# Refining a minibinder for formylmethionine deformylase

The target is formylmethionine deformylase from Coriobacteriia.

Target sequence: MIREIITDEEILSKPCDAATAADAAIADDLVETLLASDEAVCLAANQIGETKRIVAYLNEAGRPQVMYNPRVTQKLKPYTAVEACLSRDEPTAVTRYDWVRVSYEVLVDGELVERKKKIEGNAAQAVQHMIDHCEGILV

Starting binder: GVEEARAAIVEAFEEEKKRVPDLKNLRIEQLSENVLEVSFDVRGRRFSVPLPIDELVQFGRVPIMIFN

Modelled complex:
Amino acid sequence: MIREIITDEEILSKPCDAATAADAAIADDLVETLLASDEAVCLAANQIGETKRIVAYLNEAGRPQVMYNPRVTQKLKPYTAVEACLSRDEPTAVTRYDWVRVSYEVLVDGELVERKKKIEGNAAQAVQHMIDHCEGILV
Amino acid sequence: GVEEARAAIVEAFEEEKKRVPDLKNLRIEQLSENVLEVSFDVRGRRFSVPLPIDELVQFGRVPIMIFN
Repeated sequence: MIREIITDEEILSKPCDAATAADAAIADDLVETLLASDEAVCLAANQIGETKRIVAYLNEAGRPQVMYNPRVTQKLKPYTAVEACLSRDEPTAVTRYDWVRVSYEVLVDGELVERKKKIEGNAAQAVQHMIDHCEGILV
Repeated sequence: GVEEARAAIVEAFEEEKKRVPDLKNLRIEQLSENVLEVSFDVRGRRFSVPLPIDELVQFGRVPIMIFN
């Protein structure tokens, strides 16, 4: 189901709960909502009103990738980024890492399975922004 | 220096405009010896952020990203 994107800071600032395989319907809605947007390249589950650690982003081929319980395990090449979140009144200058290693889970045959991925550049920035959403951190 | 920092901001702004066509009206104003104020419009709103020049020069690029 395509969901309305939430801009309510009270909801967005809550630290999210660990996601489980039972949250697959939330992940499906997140992907469908991401694909319905012409401009969005990533979304976190709390942006559709679900306080679970699930994020989705578009890879280089334009295909949606879902991460359950993502976390950065390694980070290199710090830089200053300007991020303007439309749920916030002001943009932020924030330290991001141009190279990250992310540990996360994917749903395989009804079970969450651990994966690790190296992500660079703009996709790395987007994933770091989405992980902040999982923590209830609004930049 | 300052010219390199300005150029990095312009490049980042033009790149993000490809994805977010409502991104408009870039202004770069030097507030102090080491601070540029970067401001722009998106979706009918004006955003402004101060950036340290030495940090911009150190990395060599400043990605600007608009998030939902």

Every structure and binding outcome here is computed, not measured.

## Trial 1

Q: How does asparagine in place of the binder's Phe67 affect recognition of the target?

A: Predicted recognition suffers, so the starting design remains the baseline. Phe67, on strand 4, nestles among the target's Cys42, Glu83, Cys85, Ala126 and His129. Small, polar asparagine probably cannot fill that pocket, though the variant cannot be placed reliably enough to check.

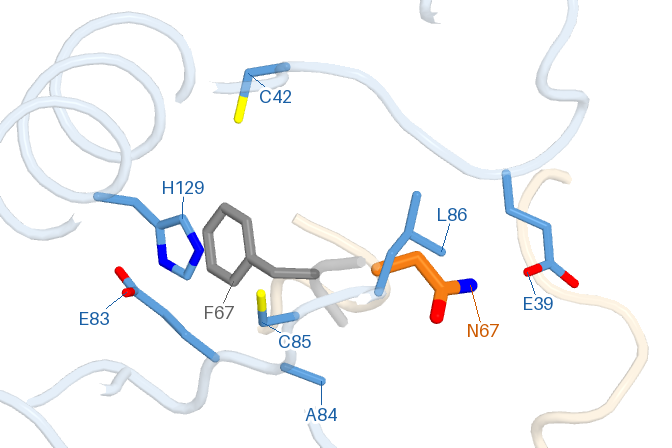
Asparagine (orange) in place of Phe67 (gray), with target residues including Cys42, Cys85 and His129 in blue. Dashes in these pictures mark polar contacts in a single prediction; the text follows the consensus of the predictions, so the two can differ.

## Trial 2

Q: Are isoleucine in place of Arg43 and phenylalanine in place of Val62 enhancing, neutral or detrimental?

A: Detrimental to predicted affinity. The binder's loop residue Arg43 forms a salt bridge with target Glu39, while Val62 on strand 4 only grazes the target. Lost charge or added bulk could be responsible, but the variant's position is too uncertain to tell.

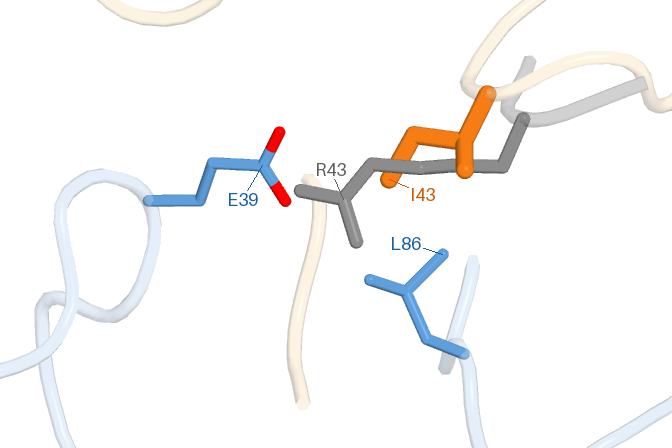
Isoleucine in place of Arg43, with target Glu39 and Leu86.

## Trial 3

Q: Does glutamine in place of Pro63 make a tighter or looser binder than the baseline?

A: Tighter, by prediction, and this becomes the baseline. On strand 4, glutamine keeps proline's contact with target Tyr79 and backbone hydrogen bond to Val82. It adds a backbone bond to target Thr80 and a hydrogen bond to Asn122. Proline lacks a backbone NH, so glutamine plausibly helps by extending the pairing between the two proteins' strands.

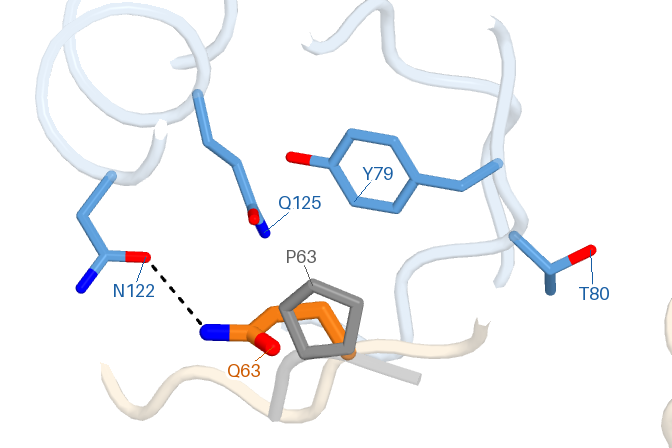
Glutamine in place of Pro63, with target Tyr79, Thr80, Asn122 and Gln125.

## Trial 4

Q: With glutamine in place of Arg45 and valine in place of Phe59, should the design bind worse than the baseline?

A: Yes, it is predicted to bind worse. On strand 3, Gln45 still bonds to the backbone of target Arg88, but loses arginine's bond to Leu86 and salt bridge with Asp89. On helix 2, Phe59 covers target Pro78, Tyr79, Thr80 and Thr95, whereas valine reaches only Tyr79. Either change could matter.

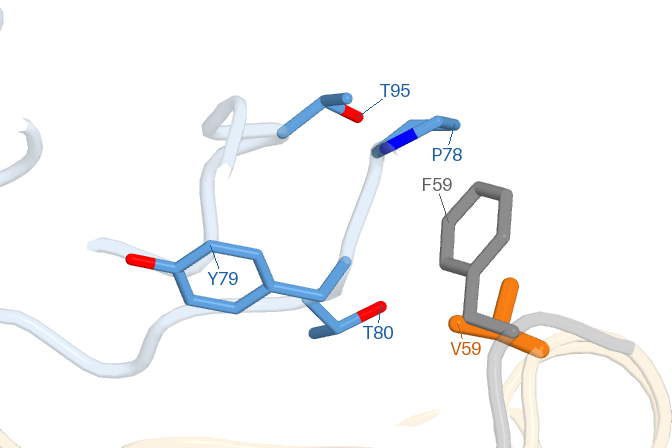
Valine in place of Phe59, with target Pro78, Tyr79, Thr80 and Thr95.

## Trial 5

Q: What happens to recognition with threonine in place of both Glu55 and Ile66?

A: Modelled recognition suffers. Position 55, on helix 2, only brushes target Thr80 either way. On strand 4, Ile66 rests against target Leu86, a hydrophobic contact that smaller, more polar threonine gives up. That seems the likelier cause, although the changes are not tested separately.

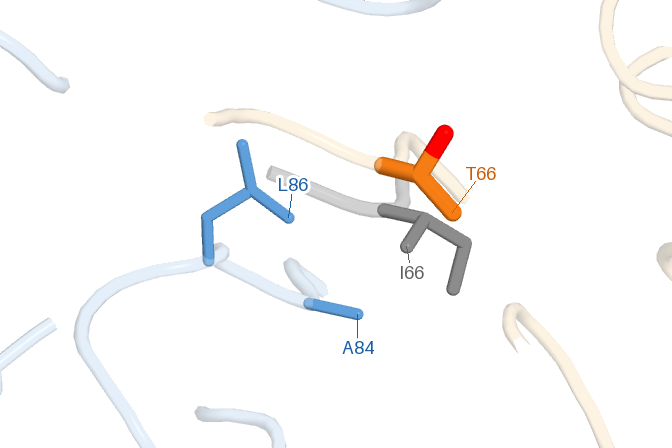
Threonine in place of Ile66, with target Ala84 and Leu86.

## Trial 6

Q: Is methionine in place of Phe47 enhancing, neutral or detrimental?

A: Enhancing for predicted affinity, and the change is kept. On strand 3, Phe47 touches target Ala84, Glu90 and Pro91, while methionine retains only Pro91, and some contacts elsewhere disappear too. A flexible side chain may fit more comfortably, but the contacts do not explain the gain.

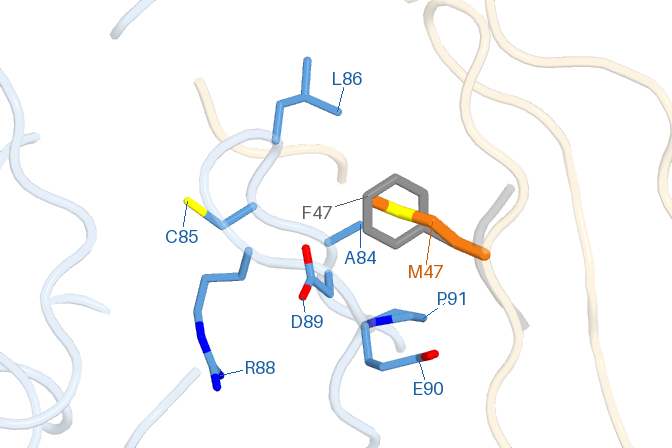
Methionine in place of Phe47, with target residues including Ala84, Glu90 and Pro91.

## Trial 7

Q: Is binding tighter or looser with methionine in place of Pro50?

A: Neither; computed affinity roughly matches the baseline, which stays. Both residues at this strand 3 position merely skim target Ala93, so the longer side chain apparently finds little to grip.

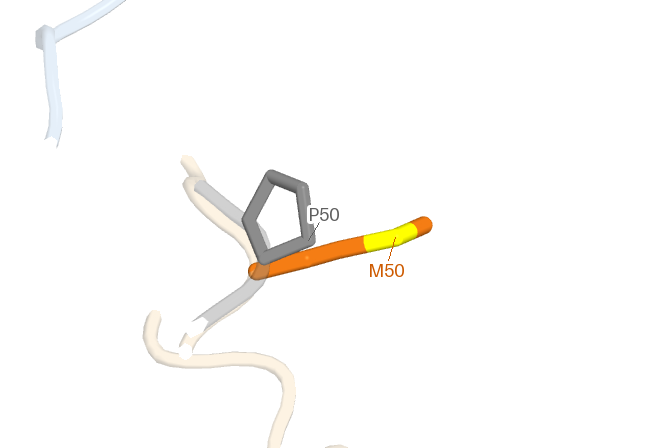
Methionine in place of Pro50, with no target residue near enough to draw.

## Trial 8

Q: Should aspartate in place of Glu55 weaken binding?

A: No, predicted binding is about the same, and the baseline stands. Glu55 here hydrogen-bonds to target Thr95, while the shorter aspartate only grazes Thr80. The lost bond may matter little, or be offset by a new one from the binder's Ser48 backbone to target Glu90.

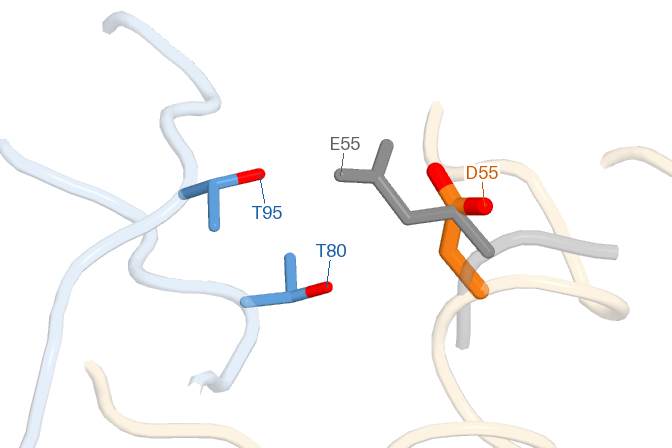
Aspartate in place of Glu55, with target Thr80 and Thr95.

## Trial 9

Q: How does histidine in place of both Arg45 and Phe67 affect recognition?

A: Recognition is predicted to suffer. Shorter and mostly uncharged, His45 loses arginine's links to target Leu86, Arg88 and Asp89. His67 keeps the backbone pairing and gains a hydrogen bond to target Gln125, but lets go of Cys42, Glu83 and Ala126. Both changes may contribute.

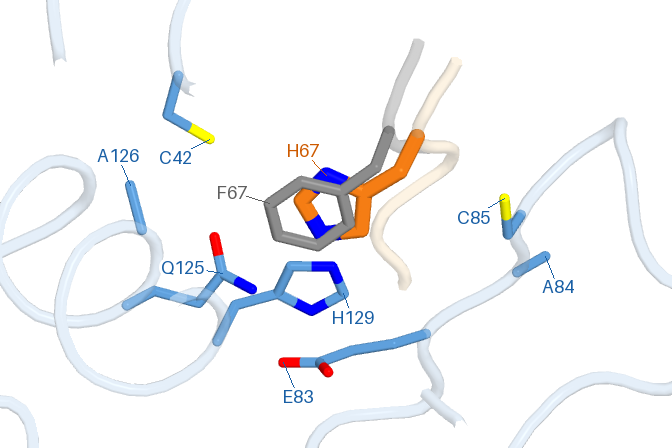
Histidine in place of Phe67, with target residues including Cys42, Gln125 and His129.

## Trial 10

Q: Are serine in place of Asp22 and isoleucine in place of Leu56 enhancing, neutral or detrimental?

A: Enhancing, by prediction, and both join the baseline. Loop position 22 has no lasting target contact either way, and position 56 on helix 2 still leans on target Thr80. In the starting model, Asp22 lies near target Glu39, so removing its charge might ease repulsion. The binder's Phe67 also regains contact with target Cys85, but neither change can be credited alone.

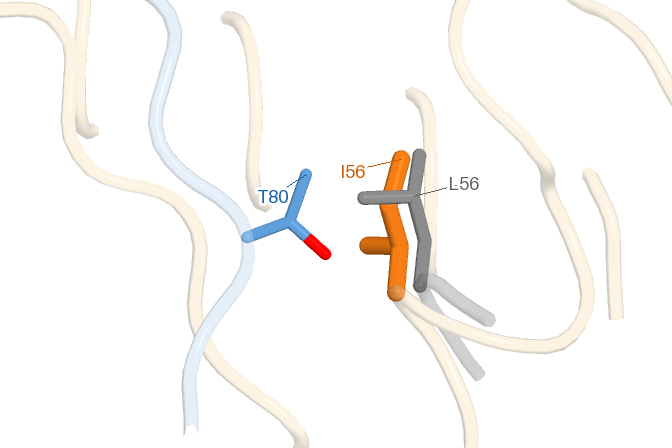
Isoleucine in place of Leu56, with target Thr80.

## Trial 11

Q: Do histidine in place of Phe59 and proline in place of Asn68 tighten or loosen binding?

A: Neither; predicted affinity is about level, and the pair is not kept. His59 holds target Pro78 and Tyr79 but loses Thr95. At the binder's tail, where asparagine makes only glancing contacts, proline settles against target Ala40 and Leu43, and its backbone bonds to Gln47. Gains and losses may cancel.

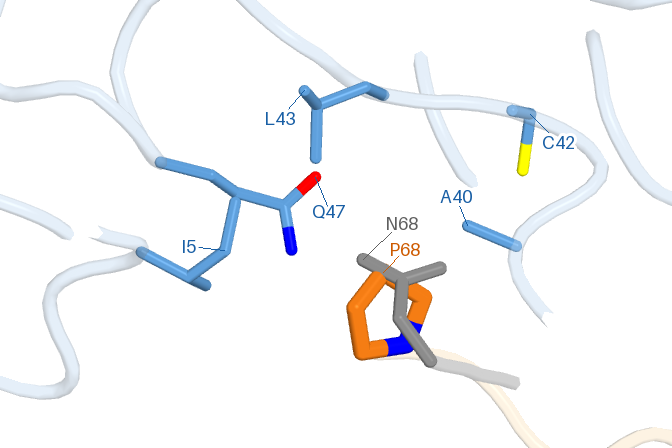
Proline in place of Asn68, with target Ile5, Ala40, Cys42, Leu43 and Gln47.

## Trial 12

Q: With valine in place of Lys24 and proline in place of Asn68, should the design bind worse?

A: No, it is expected to bind better, and both changes carry forward. Pro68 again engages target Ala40, Leu43 and Gln47, this time with the binder's Phe59 intact. Neither residue at loop position 24 stays in touch with the target. The rigid, nonpolar proline is therefore the likelier contributor, though valine could act indirectly.

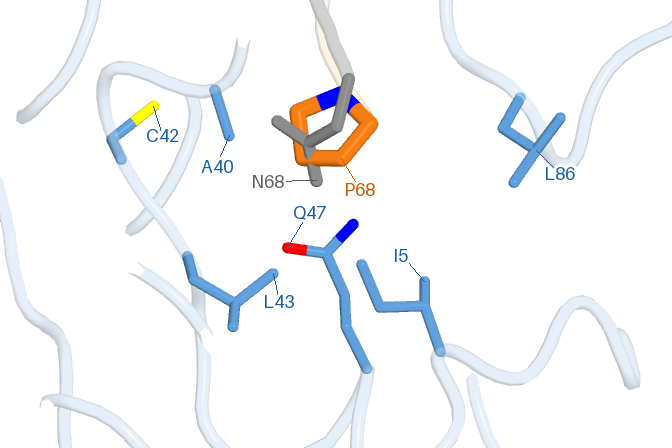
Proline in place of Asn68, with target residues including Ala40, Leu43 and Gln47.

## Trial 13

Q: What does arginine in place of Glu55 do to recognition?

A: Predicted recognition looks essentially the same, so glutamate stays. Its hydrogen bond to target Thr80 gives way to light contact with Thr80 and Thr95. Tolerance of both aspartate and arginine suggests that charge matters little here.

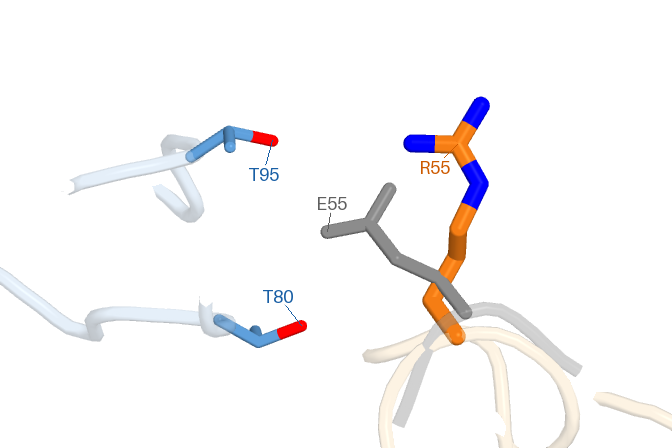
Arginine in place of Glu55, with target Thr80 and Thr95.

## Trial 14

Q: Is isoleucine in place of Arg19 enhancing, neutral or detrimental?

A: Detrimental to computed affinity. Arg19 reaches from helix 1 to hydrogen-bond with the backbone of target Glu39 and lie against Val41. Isoleucine keeps neither contact, probably because its side chain is shorter and cannot donate a hydrogen bond.

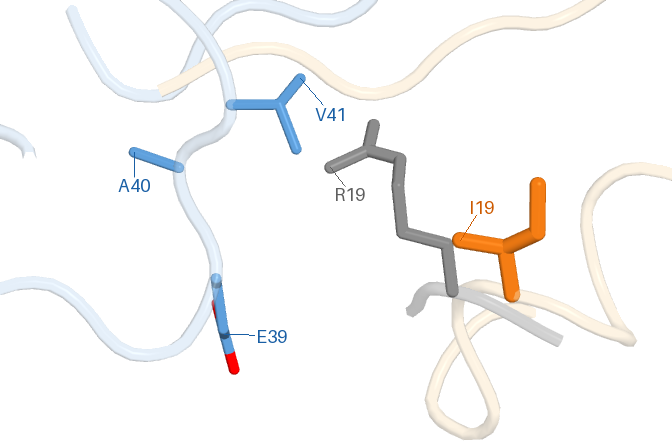
Isoleucine in place of Arg19, with target Glu39, Ala40 and Val41.

## Trial 15

Q: Is binding tighter or looser with glutamate in place of Arg43 and tyrosine in place of Phe67?

A: Looser, the prediction says. Glu43 replaces the salt bridge to target Glu39 with neighbouring negative charges. Tyr67 keeps the backbone pairing but loses contact with target Cys85 and Ala126. Repulsion, a poorly accommodated hydroxyl, or both could explain the drop.

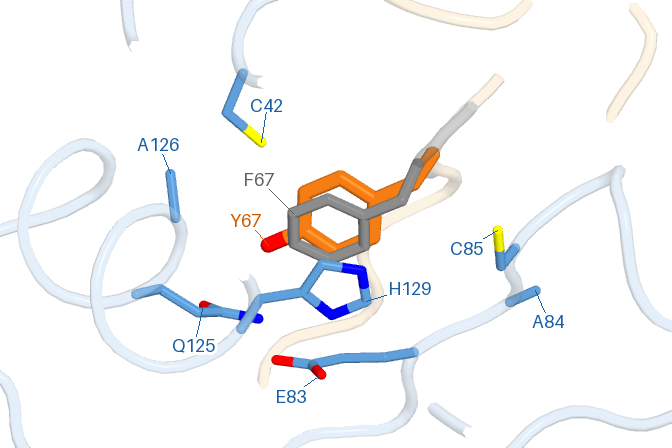
Tyrosine in place of Phe67, with target residues including Cys85, Ala126 and His129.

## Trial 16

Q: Should leucine in place of Gln63 and methionine in place of Phe67 make binding worse?

A: Yes, predicted binding is far worse. Both positions keep their backbone bonds, but Leu63 loses the hydrogen bond to target Asn122, and Met67 no longer touches target Cys42 or Ala126. Their shares of the loss are unknown, but strand pairing alone seems insufficient.

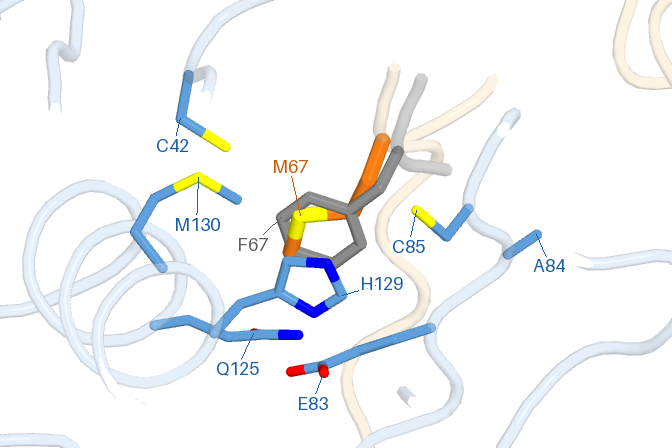
Methionine in place of Phe67, with target residues including Cys42, Cys85 and His129.

## What the target wants

The best design comes from trial 12 and is predicted to bind far better than the start. It carries Ser22, Val24, Met47, Ile56, Gln63 and Pro68.

Final binder: GVEEARAAIVEAFEEEKKRVPSLVNLRIEQLSENVLEVSFDVRGRRMSVPLPIDEIVQFGRVQIMIFP

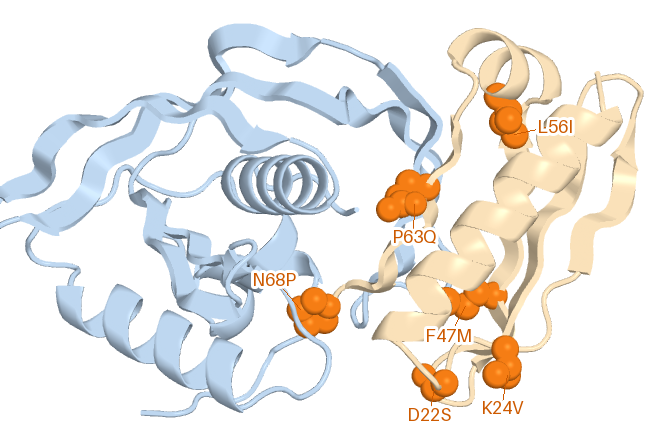
The final complex, with the target pale blue, the binder pale orange and side chains that differ from the start as orange spheres.

The predictions favor a binder strand that pairs with the target's backbone from Thr80 to Leu86, with side chains suited to each stop. That means glutamine at 63 to reach target Asn122, phenylalanine at 67 for the pocket by target Cys42 and His129, and probably a hydrophobic residue at 66 and proline at 68. Alongside the strand, they prefer methionine to phenylalanine at 47, and appear to favor a large ring at 59 over target Pro78 and Tyr79.

They also favor keeping the binder's arginines: Arg19 and Arg43 for target Glu39, and Arg45 for the target loop around Asp89. Only Arg19 is tested alone. Binder positions 50 and 55 look more forgiving.

The changes to avoid, on these predictions, are proline at 63, shorter or acidic replacements for those arginines, and the loss of Phe67. Every variant lacking that phenylalanine fares worse, although only the asparagine trial isolates its role.